# Editing an antibody Fv against the TIAM2 PDZ domain

The target is the PDZ domain of human TIAM2, a Rho guanine nucleotide exchange factor. The site combines an exposed strand edge with a neighbouring helix. No binding was measured; all structures and outcomes here are computed predictions.

Target sequence: DVQLTKTGSVCDFGFAVTAQVDERQHLSRIFISDVLPDGLAYGEGLRKGNEIMTLNGEAVSDLDLKQMEALFSEKSVGLTLIARPPD

Starting Fv: VH: QVQLVQSGAEVRKPGASVTVSCKTSGYTFRYYLIVWVRQAPGQGLEWMGVIIPKNGETYFAQKFKGRVTLTRDTSTSTVFMELSSLRSDDTAIYYCARPNFVVFGGFVPQSLDFWGQGTLVTVSS VL: DIVMTQSPLSLPVTPGEAASISCRSSQSLLDSDGLTKLDWYLQKPGQSPQLLIYLVSNRATGVPHRFSGSGSGTEFTLKISRVEAEDVGVYYCMQSRKGYTFGQGTKVEIK

Here is the predicted structure of the unmutated complex.
Amino acid sequence: DVQLTKTGSVCDFGFAVTAQVDERQHLSRIFISDVLPDGLAYGEGLRKGNEIMTLNGEAVSDLDLKQMEALFSEKSVGLTLIARPPD
Amino acid sequence: QVQLVQSGAEVRKPGASVTVSCKTSGYTFRYYLIVWVRQAPGQGLEWMGVIIPKNGETYFAQKFKGRVTLTRDTSTSTVFMELSSLRSDDTAIYYCARPNFVVFGGFVPQSLDFWGQGTLVTVSS
Amino acid sequence: DIVMTQSPLSLPVTPGEAASISCRSSQSLLDSDGLTKLDWYLQKPGQSPQLLIYLVSNRATGVPHRFSGSGSGTEFTLKISRVEAEDVGVYYCMQSRKGYTFGQGTKVEIK
């Protein structure tokens, strides 16, 4: 339910993630591990400890590391995600 | 399969600089942080800094800011640690280490699952 | 700055005996992501450190079940149920909630 869009001079989404990887090099779980307090992600309500369930409509388990790299690249302008708070 | 192989022992005089390399194999270099830790003789472990190989960003323990430079060569999957203005208390074994989890978008401290063999740097006059 | 304090600093043991090592942090290691950022490392004589236990209680790959970790907040324990000769070395706790900080180490040796 969160949409991030880089506009003007904004060049990153303002958060970092830690990804757990299975034996096949596929993502299993992704957690937000840092959020810049003045960045886009913070402004949209994302916080450290949130677990990401989907990215651009894809379940995390269906993504690979190369797709994740592209989503977090400087060329990525928009990112739609569903996240949940920590337990 | 994952290996971190470090360059050999070095001897330097106070005031000099030293560079230690850490060549990685068995995994995709750009996805994982490389962390540097040292151990003075008879002493415990001390964190120095970290490099993100994808973009070359670095973060340092406060004690080492200004004296440590971390760089990488993605074509050889190798990280380099340069320590400048050496003092006798910089004599230590220097380790590179790789965490177990992948990070996108920044630096986050993680468990250190793979370690290089260590490089002894001796600083003596 | 989080200070990590281990006890004892020296632990002579008889093979087959249980061993227990304590680690205390100056601040809670429970992070806002719900994870407690405490690891244990073993450095055998002449070797690099190796990850033993991560996030308080999870054994790293290949670590025998005689090693177990427990604790929460600021107090943590590593237990070795039956010490073997290969377990000698220096054990370090480490926090990773704010940068990295290692404890002073506990030297385990056969008496």

Numbering is sequential along each chain. Binder residues are marked HC (heavy chain) or LC (light chain); unmarked residues are the target's.

At the start, CDR-H3 runs along the strand, with HC Val102 and HC Phe104 hydrogen-bonding backbone to backbone with Ala19 and Val17. The HC Phe104 ring lies against Val17 and helix residues Leu65, Met68, Glu69 and Phe72. HC Arg30, HC Tyr31 and HC Lys54 gather at Glu69, while LC Asp31 pairs with Lys48 in a loop.

Each mutant is built on the best design so far, and its edits carry forward only if it takes that place.

## HC R30K, F104Y, G106F

As long as HC R30K, F104Y and G106F are included, the Fv is predicted to bind far worse than the start. No reliable placement emerges. HC Arg30 had formed a salt bridge with Glu69, and HC Gly106 skimmed Ala16. A hydroxyl in the largely nonpolar HC Phe104 pocket, or a ring replacing glycine, may fit poorly.

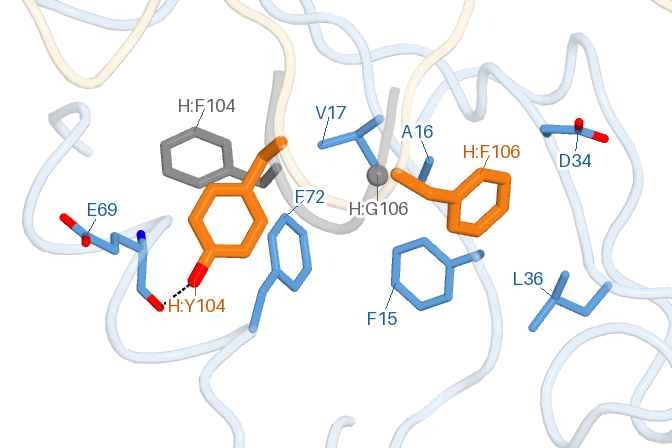
HC F104Y and G106F near Ala16, Val17 and Phe72, with old side chains gray, new ones orange and target residues blue. Only one of the repeated predictions is pictured each time, with dashes for its possible hydrogen bonds; a bond that most other predictions lack is treated as absent in the text.

## HC Y32H, F101G, Q110E

For the HC Y32H, F101G and Q110E mutant, predicted binding is stronger than that of the start. HC His32 hydrogen-bonds to Gln25 and HC Glu110 to Thr18, where their predecessors only grazed. HC Gly101 gives up the ring's packing against Thr18 and Gln20, while HC Val102 gains Val21. Polar partners seem to suit these exposed polar residues, though no edit is isolated. All three carry forward.

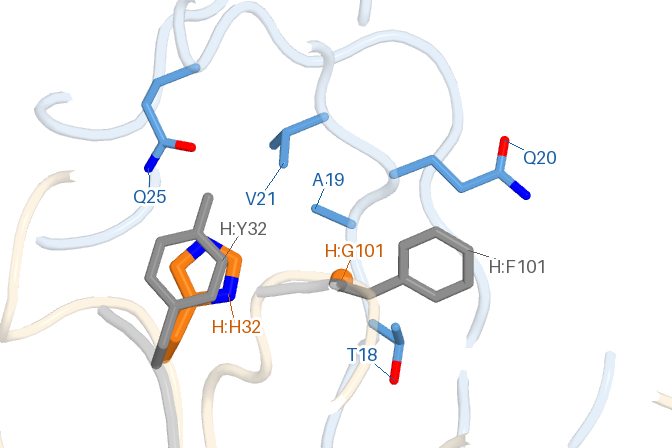
HC F101G and Y32H beside Thr18, Gln20 and Gln25.

## HC V103P, P109A; LC S32G

Relative to the best design so far, HC V103P and P109A with LC S32G seem to strongly disfavor the modelled complex. The Fv shifts, and HC Pro103 only brushes Thr18, against which valine rested. Proline's constrained backbone may distort the segment between the strand-pairing residues. The other edited positions have little target contact before or after.

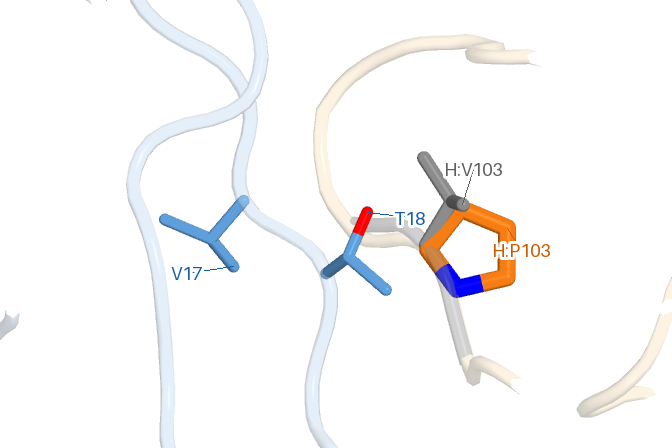
HC V103P beside Val17 and Thr18.

## HC Y31F, P99G, V103I

HC Y31F, P99G and V103I render the Fv much less potent in predicted binding, and its position becomes uncertain. HC Tyr31 had hydrogen-bonded to Glu69 and the Lys66 backbone, and phenylalanine lacks its hydroxyl. Glycine at HC 99, away from the target, might also loosen CDR-H3.

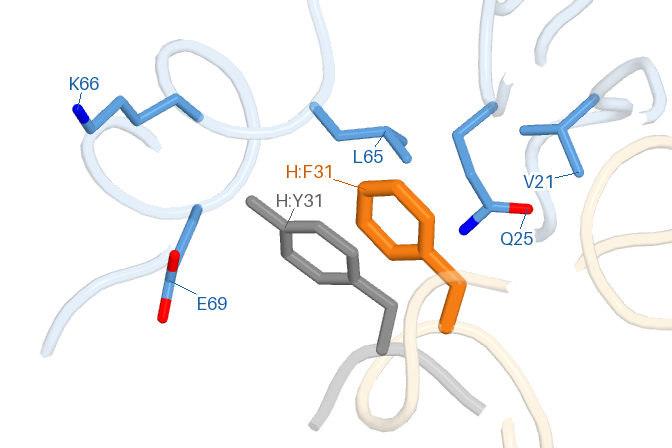
HC Y31F, overlaid on the earlier complex, near Leu65, Lys66 and Glu69.

## HC T28S, V108I; LC D31G

With HC T28S, V108I and LC D31G included, the Fv is expected to fall far behind the best design so far. The model cannot settle on a complex. Glycine cannot replace the salt bridge from LC Asp31 to Lys48, and isoleucine adds bulk where HC Val108 met Ser33.

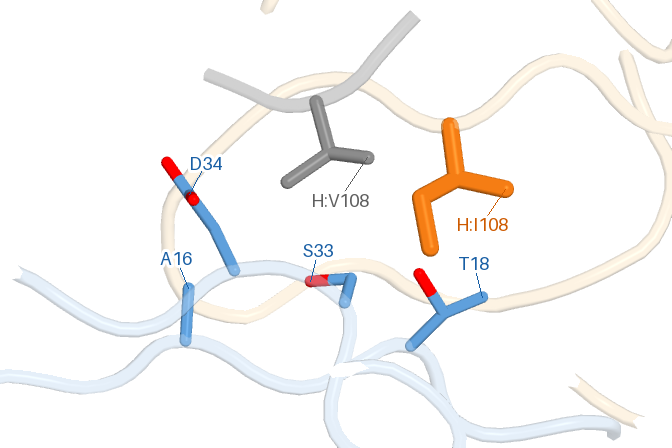
HC V108I near Thr18, Ser33 and Asp34.

## HC G105N, E110Q; LC D31Y, S32I

The mutant with HC G105N and E110Q plus LC D31Y and S32I has far weaker predicted binding, with no dependable docking. It removes the carboxylates facing Thr18 and Lys48, which may be costly. It also adds a polar side chain where HC Gly105 passed close to Phe15 and Ala16.

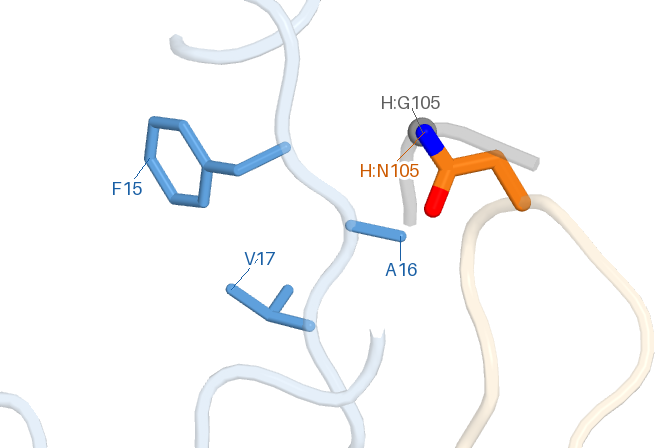
HC G105N beside Phe15, Ala16 and Val17.

## HC T28H, R30H, V108Y

HC T28H, R30H and V108Y appear to work heavily against the computed complex, leaving its geometry unresolved. Histidine is shorter than arginine and mostly neutral, so it is a poor substitute in the salt bridge to Glu69. Tyrosine at HC 108 may also crowd Ser33.

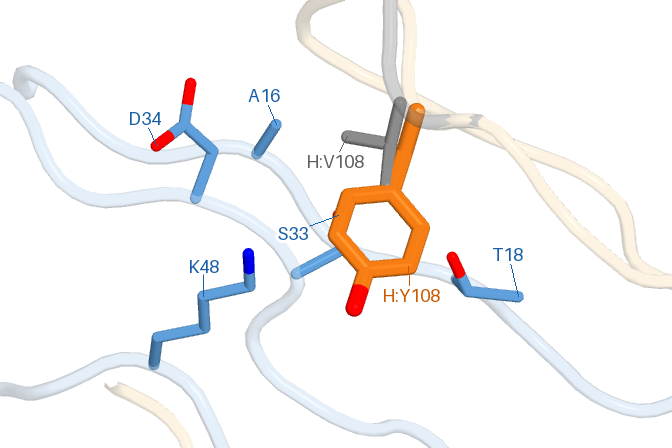
HC V108Y near Thr18, Ser33 and Asp34.

## HC G26K, F104N, G105M, E110Q

HC G26K, F104N, G105M and E110Q make the Fv a much poorer predicted binder, with no trustworthy placement. Small, polar asparagine is unlikely to fill the space HC Phe104 occupied among Val17, Leu65, Met68 and Phe72. The carboxylate facing Thr18 is also removed.

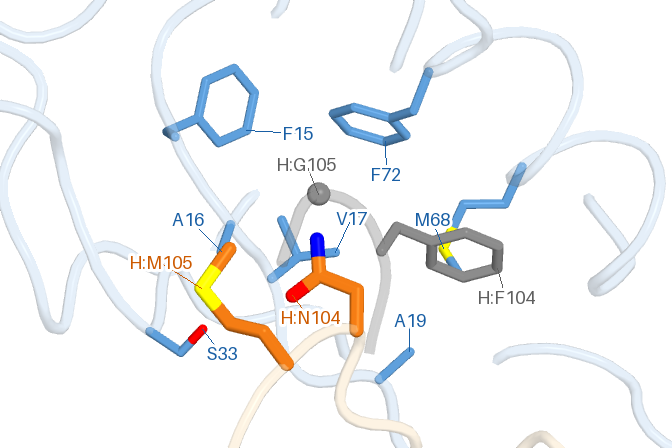
HC F104N and G105M among Phe15, Val17, Met68 and Phe72.

## HC G26V, G101I, F104W

Provided it carries HC G26V, G101I and F104W, the Fv is predicted to trail the best design so far by a wide margin. Its orientation is undetermined. Tryptophan stays aromatic but may not match a pocket that suits phenylalanine. Both glycines, previously in slight contact with the target, give way to stiffer branched residues.

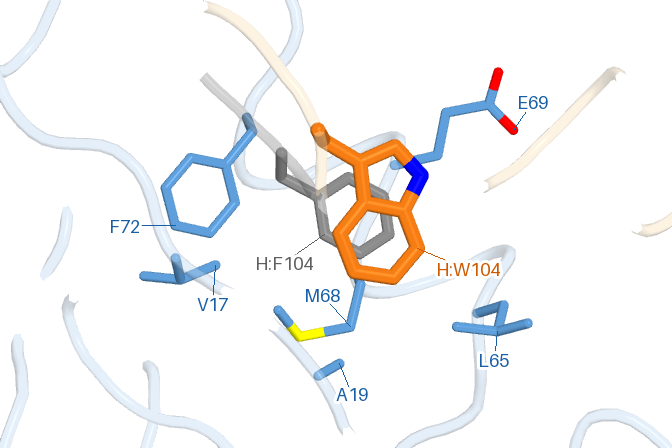
HC F104W, overlaid on the earlier complex, among Val17, Leu65, Met68 and Phe72.

## HC Y31A, F104Y; LC D31E

For HC Y31A and F104Y with LC D31E, modelled binding is far weaker, and no clear complex forms. Alanine cannot reproduce the packing and hydrogen bonds of HC Tyr31 on the helix, and the pocket again receives a hydroxyl. Both helix anchors change together, so their effects cannot be separated.

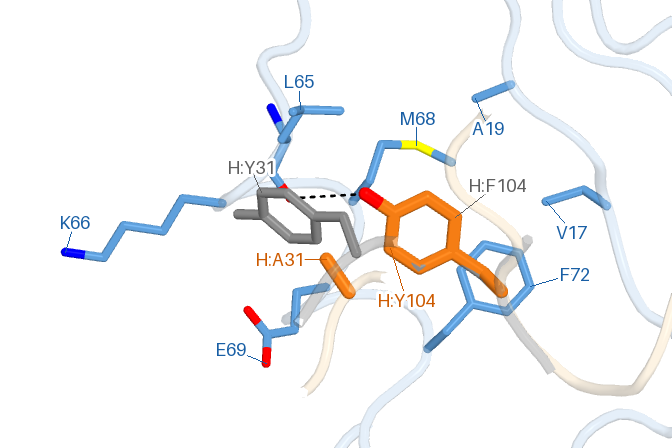
HC F104Y and Y31A near Val17, Leu65, Lys66 and Glu69.

## HC G26R; LC D33T, K37P

HC G26R with LC D33T and K37P seems to sharply disfavor the predicted complex, which loses its defined arrangement. LC Asp33 had lain against Lys48, so an acid leaves that lysine's surroundings. Removing the nearby positive charge of LC Lys37 might help in principle, but proline could disturb CDR-L1.

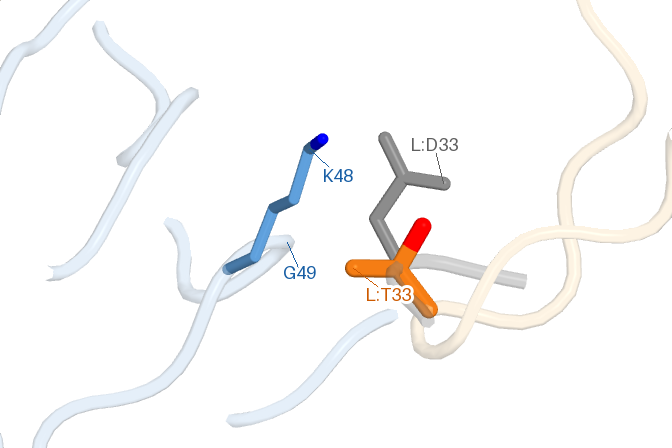
LC D33T, overlaid on the earlier complex, beside Lys48 and Gly49.

## HC G101E, V108S, P109A, D113N

HC G101E, V108S, P109A and D113N render the Fv more potent in predicted binding. HC Glu101 now rests against Thr18, which glycine hardly reached. HC Ser108 trades valine's contact with Ser33 for a hydrogen bond to Thr18. The other two positions make no lasting target contact. Fuller polar coverage of Thr18 plausibly explains the gain, and all four edits are kept.

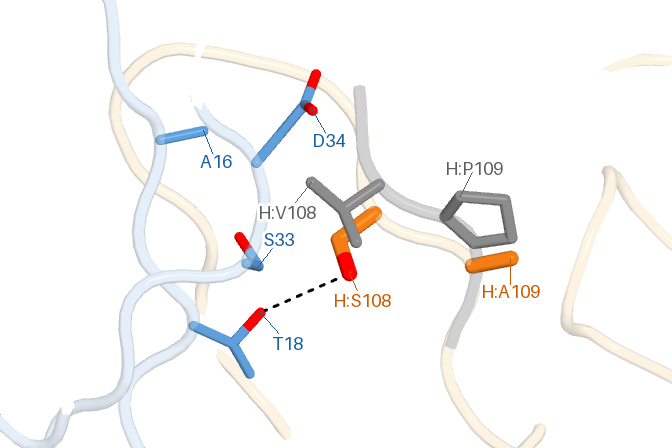
HC V108S and P109A near Thr18, Ser33 and Asp34.

## HC I52V, V103P; LC S32G

When HC I52V and V103P accompany LC S32G, the Fv is expected to bind far worse than the best design so far. No credible placement is found. None of the replaced residues had much target contact, which points toward a backbone effect, perhaps proline again disturbing the strand-pairing segment.

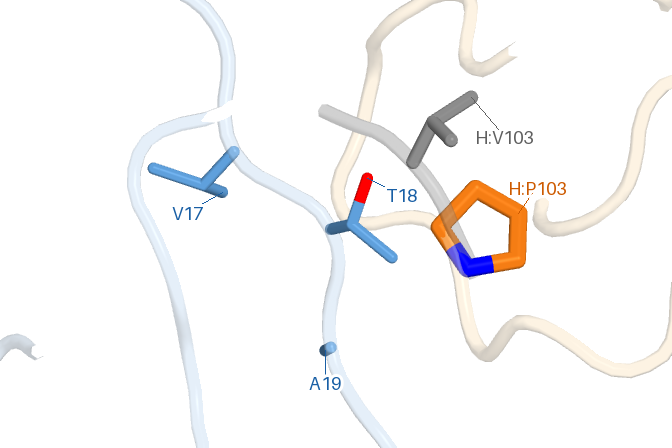
HC V103P, overlaid on the earlier complex, beside Val17, Thr18 and Ala19.

## HC R30Y, E101L; LC S32N, D33N

The mutant with HC R30Y and E101L plus LC S32N and D33N shows far weaker computed binding. The Fv docks differently. HC Tyr30 meets Leu36 and Pro37 instead of Glu69, HC Leu101 leaves Thr18, and LC Asn33 moves from Lys48 to Gln20 and Val21. Losing these charged side chains may remove what orients the Fv.

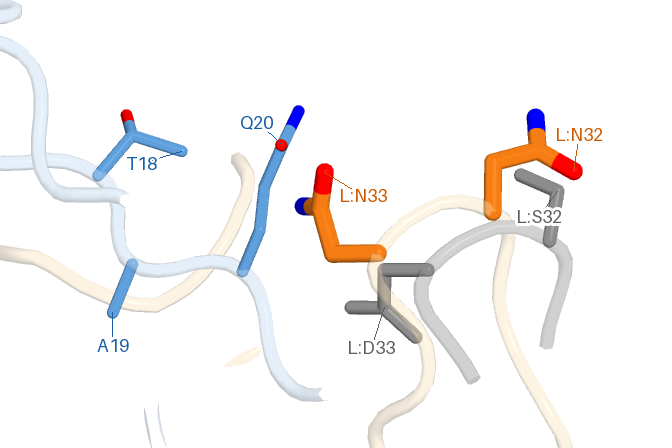
LC D33N and S32N near Thr18, Ala19 and Gln20, with the earlier binder overlaid on the mutant complex.

## HC Y31F, V102I, F104L, S108T

HC Y31F, V102I, F104L and S108T look strongly unfavorable to the modelled complex, whose arrangement becomes unreliable. Each edit is conservative, yet together they remove the hydroxyl facing the helix, take the ring out of the pocket and add bulk near Val21 and Thr18. Hydrophobicity alone is probably insufficient at HC 104.

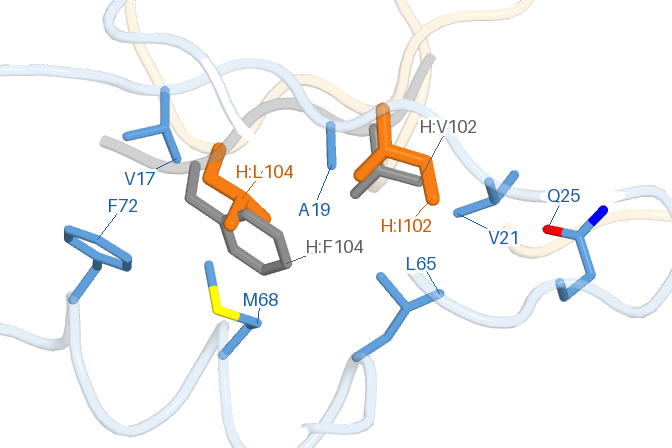
HC F104L and V102I among Val17, Val21, Leu65 and Phe72.

## HC I52V; LC S32G, S96R

HC I52V with LC S32G and S96R makes the Fv a stronger predicted binder, and all three carry forward. Contacts do not explain why: LC Gly32 skims Lys48 as serine did, and the other two have no steady target partner. HC I52V and LC S32G fared badly alongside HC V103P, which suggests harm from that proline, help from LC Arg96, or both.

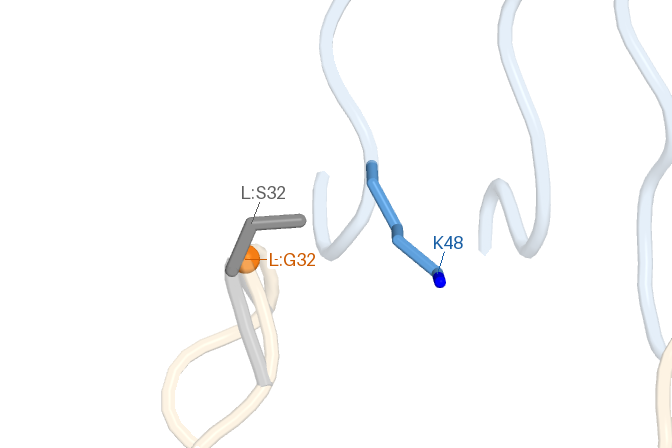
LC S32G beside Lys48.

## HC E101G, V102I; LC D31E

With HC E101G, V102I and LC D31E in place, the Fv is predicted to underperform the best design so far substantially. HC Ile102 and LC Glu31 preserve their predecessors' contacts, but HC Gly101 only grazes Thr18. Elsewhere, HC Thr28 loses its backbone hydrogen bond to Gln25, HC Lys54 its salt bridge to Glu69, and HC Phe104 its contact with Leu65. Small changes seem to unseat the wider interface.

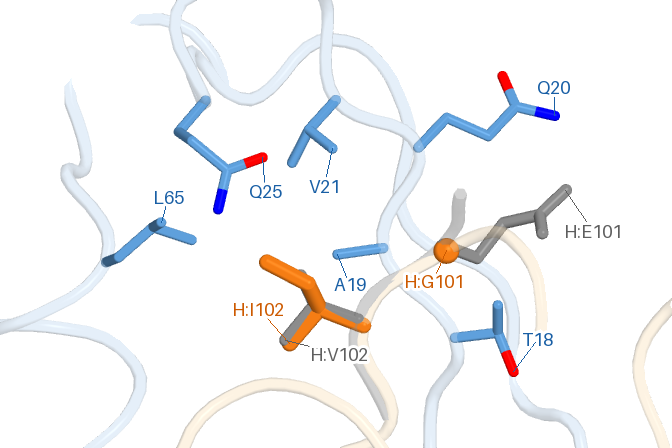
HC V102I and E101G near Thr18, Ala19, Val21 and Leu65.

## HC Y31W, V102A, G105I; LC G32D

For HC Y31W, V102A and G105I with LC G32D, predicted binding is far weaker. HC Ile105 gains packing against Phe15, Ala16, Val17 and Phe72, and LC Asp32 against Lys48. However, HC Ala102 loses Val21 and Leu65, and HC Trp31 keeps the hydrogen bond to Glu69 but not to the Lys66 backbone. The links from HC Thr28, HC Lys54 and HC Glu101 to Gln25, Glu69 and Thr18 also lapse, so the new packing apparently cannot compensate.

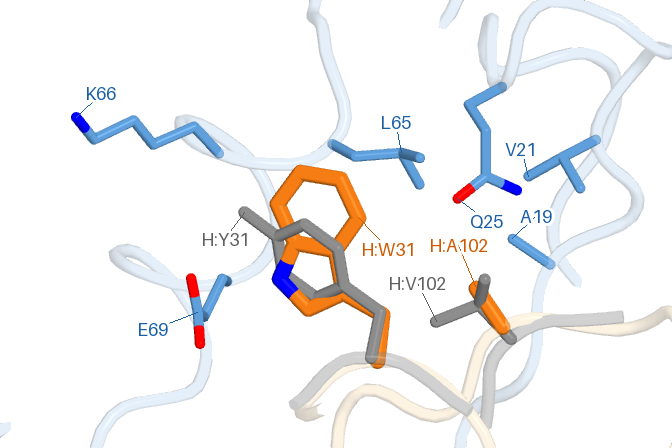
HC Y31W and V102A near Val21, Leu65, Lys66 and Glu69.

## What the target wants from a binder

The best design overall carries HC Y32H, I52V, F101E, V108S, P109A, Q110E and D113N, with LC S32G and S96R. It is predicted to bind far better than the start, through a confidently modelled interface.

Final Fv: VH: QVQLVQSGAEVRKPGASVTVSCKTSGYTFRYHLIVWVRQAPGQGLEWMGVIVPKNGETYFAQKFKGRVTLTRDTSTSTVFMELSSLRSDDTAIYYCARPNEVVFGGFSAESLNFWGQGTLVTVSS VL: DIVMTQSPLSLPVTPGEAASISCRSSQSLLDGDGLTKLDWYLQKPGQSPQLLIYLVSNRATGVPHRFSGSGSGTEFTLKISRVEAEDVGVYYCMQRRKGYTFGQGTKVEIK

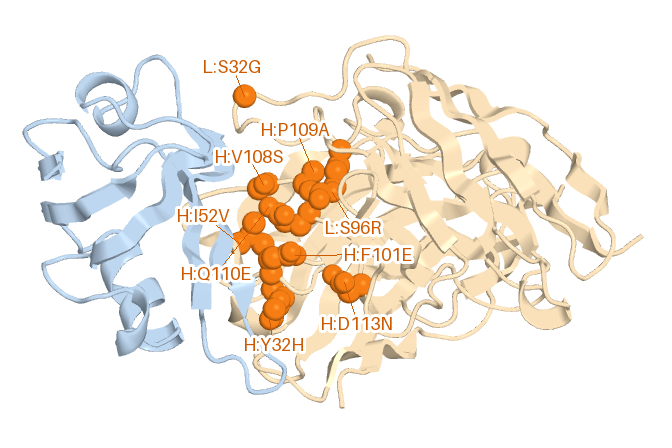
The final complex, with the target pale blue, the binder pale orange and side chains that differ from the start as orange spheres.

Because edits came in groups, preferences at single positions remain inferences. The predictions favor a CDR-H3 that pairs with Val17 and Ala19, with valine at HC 102 against Val21 and Leu65, and phenylalanine at HC 104 between strand and helix. Every mutant with tyrosine, tryptophan, leucine or asparagine at HC 104 fares far worse.

Around this core, they favor polar and charged partners. HC Arg30, HC Tyr31 and HC Lys54 engage Glu69, and the tyrosine also reaches the Lys66 backbone. HC His32 hydrogen-bonds to Gln25. Glutamates at HC 101 and 110 face Thr18, with small, polar serine at HC 108, and aspartates at LC 31 and 33 face Lys48.

The predictions argue against proline at HC 103, bulk at HC 105, 106 or 108, removing the partners of Glu69 and Lys48, and gaining local packing at the expense of established hydrogen bonds.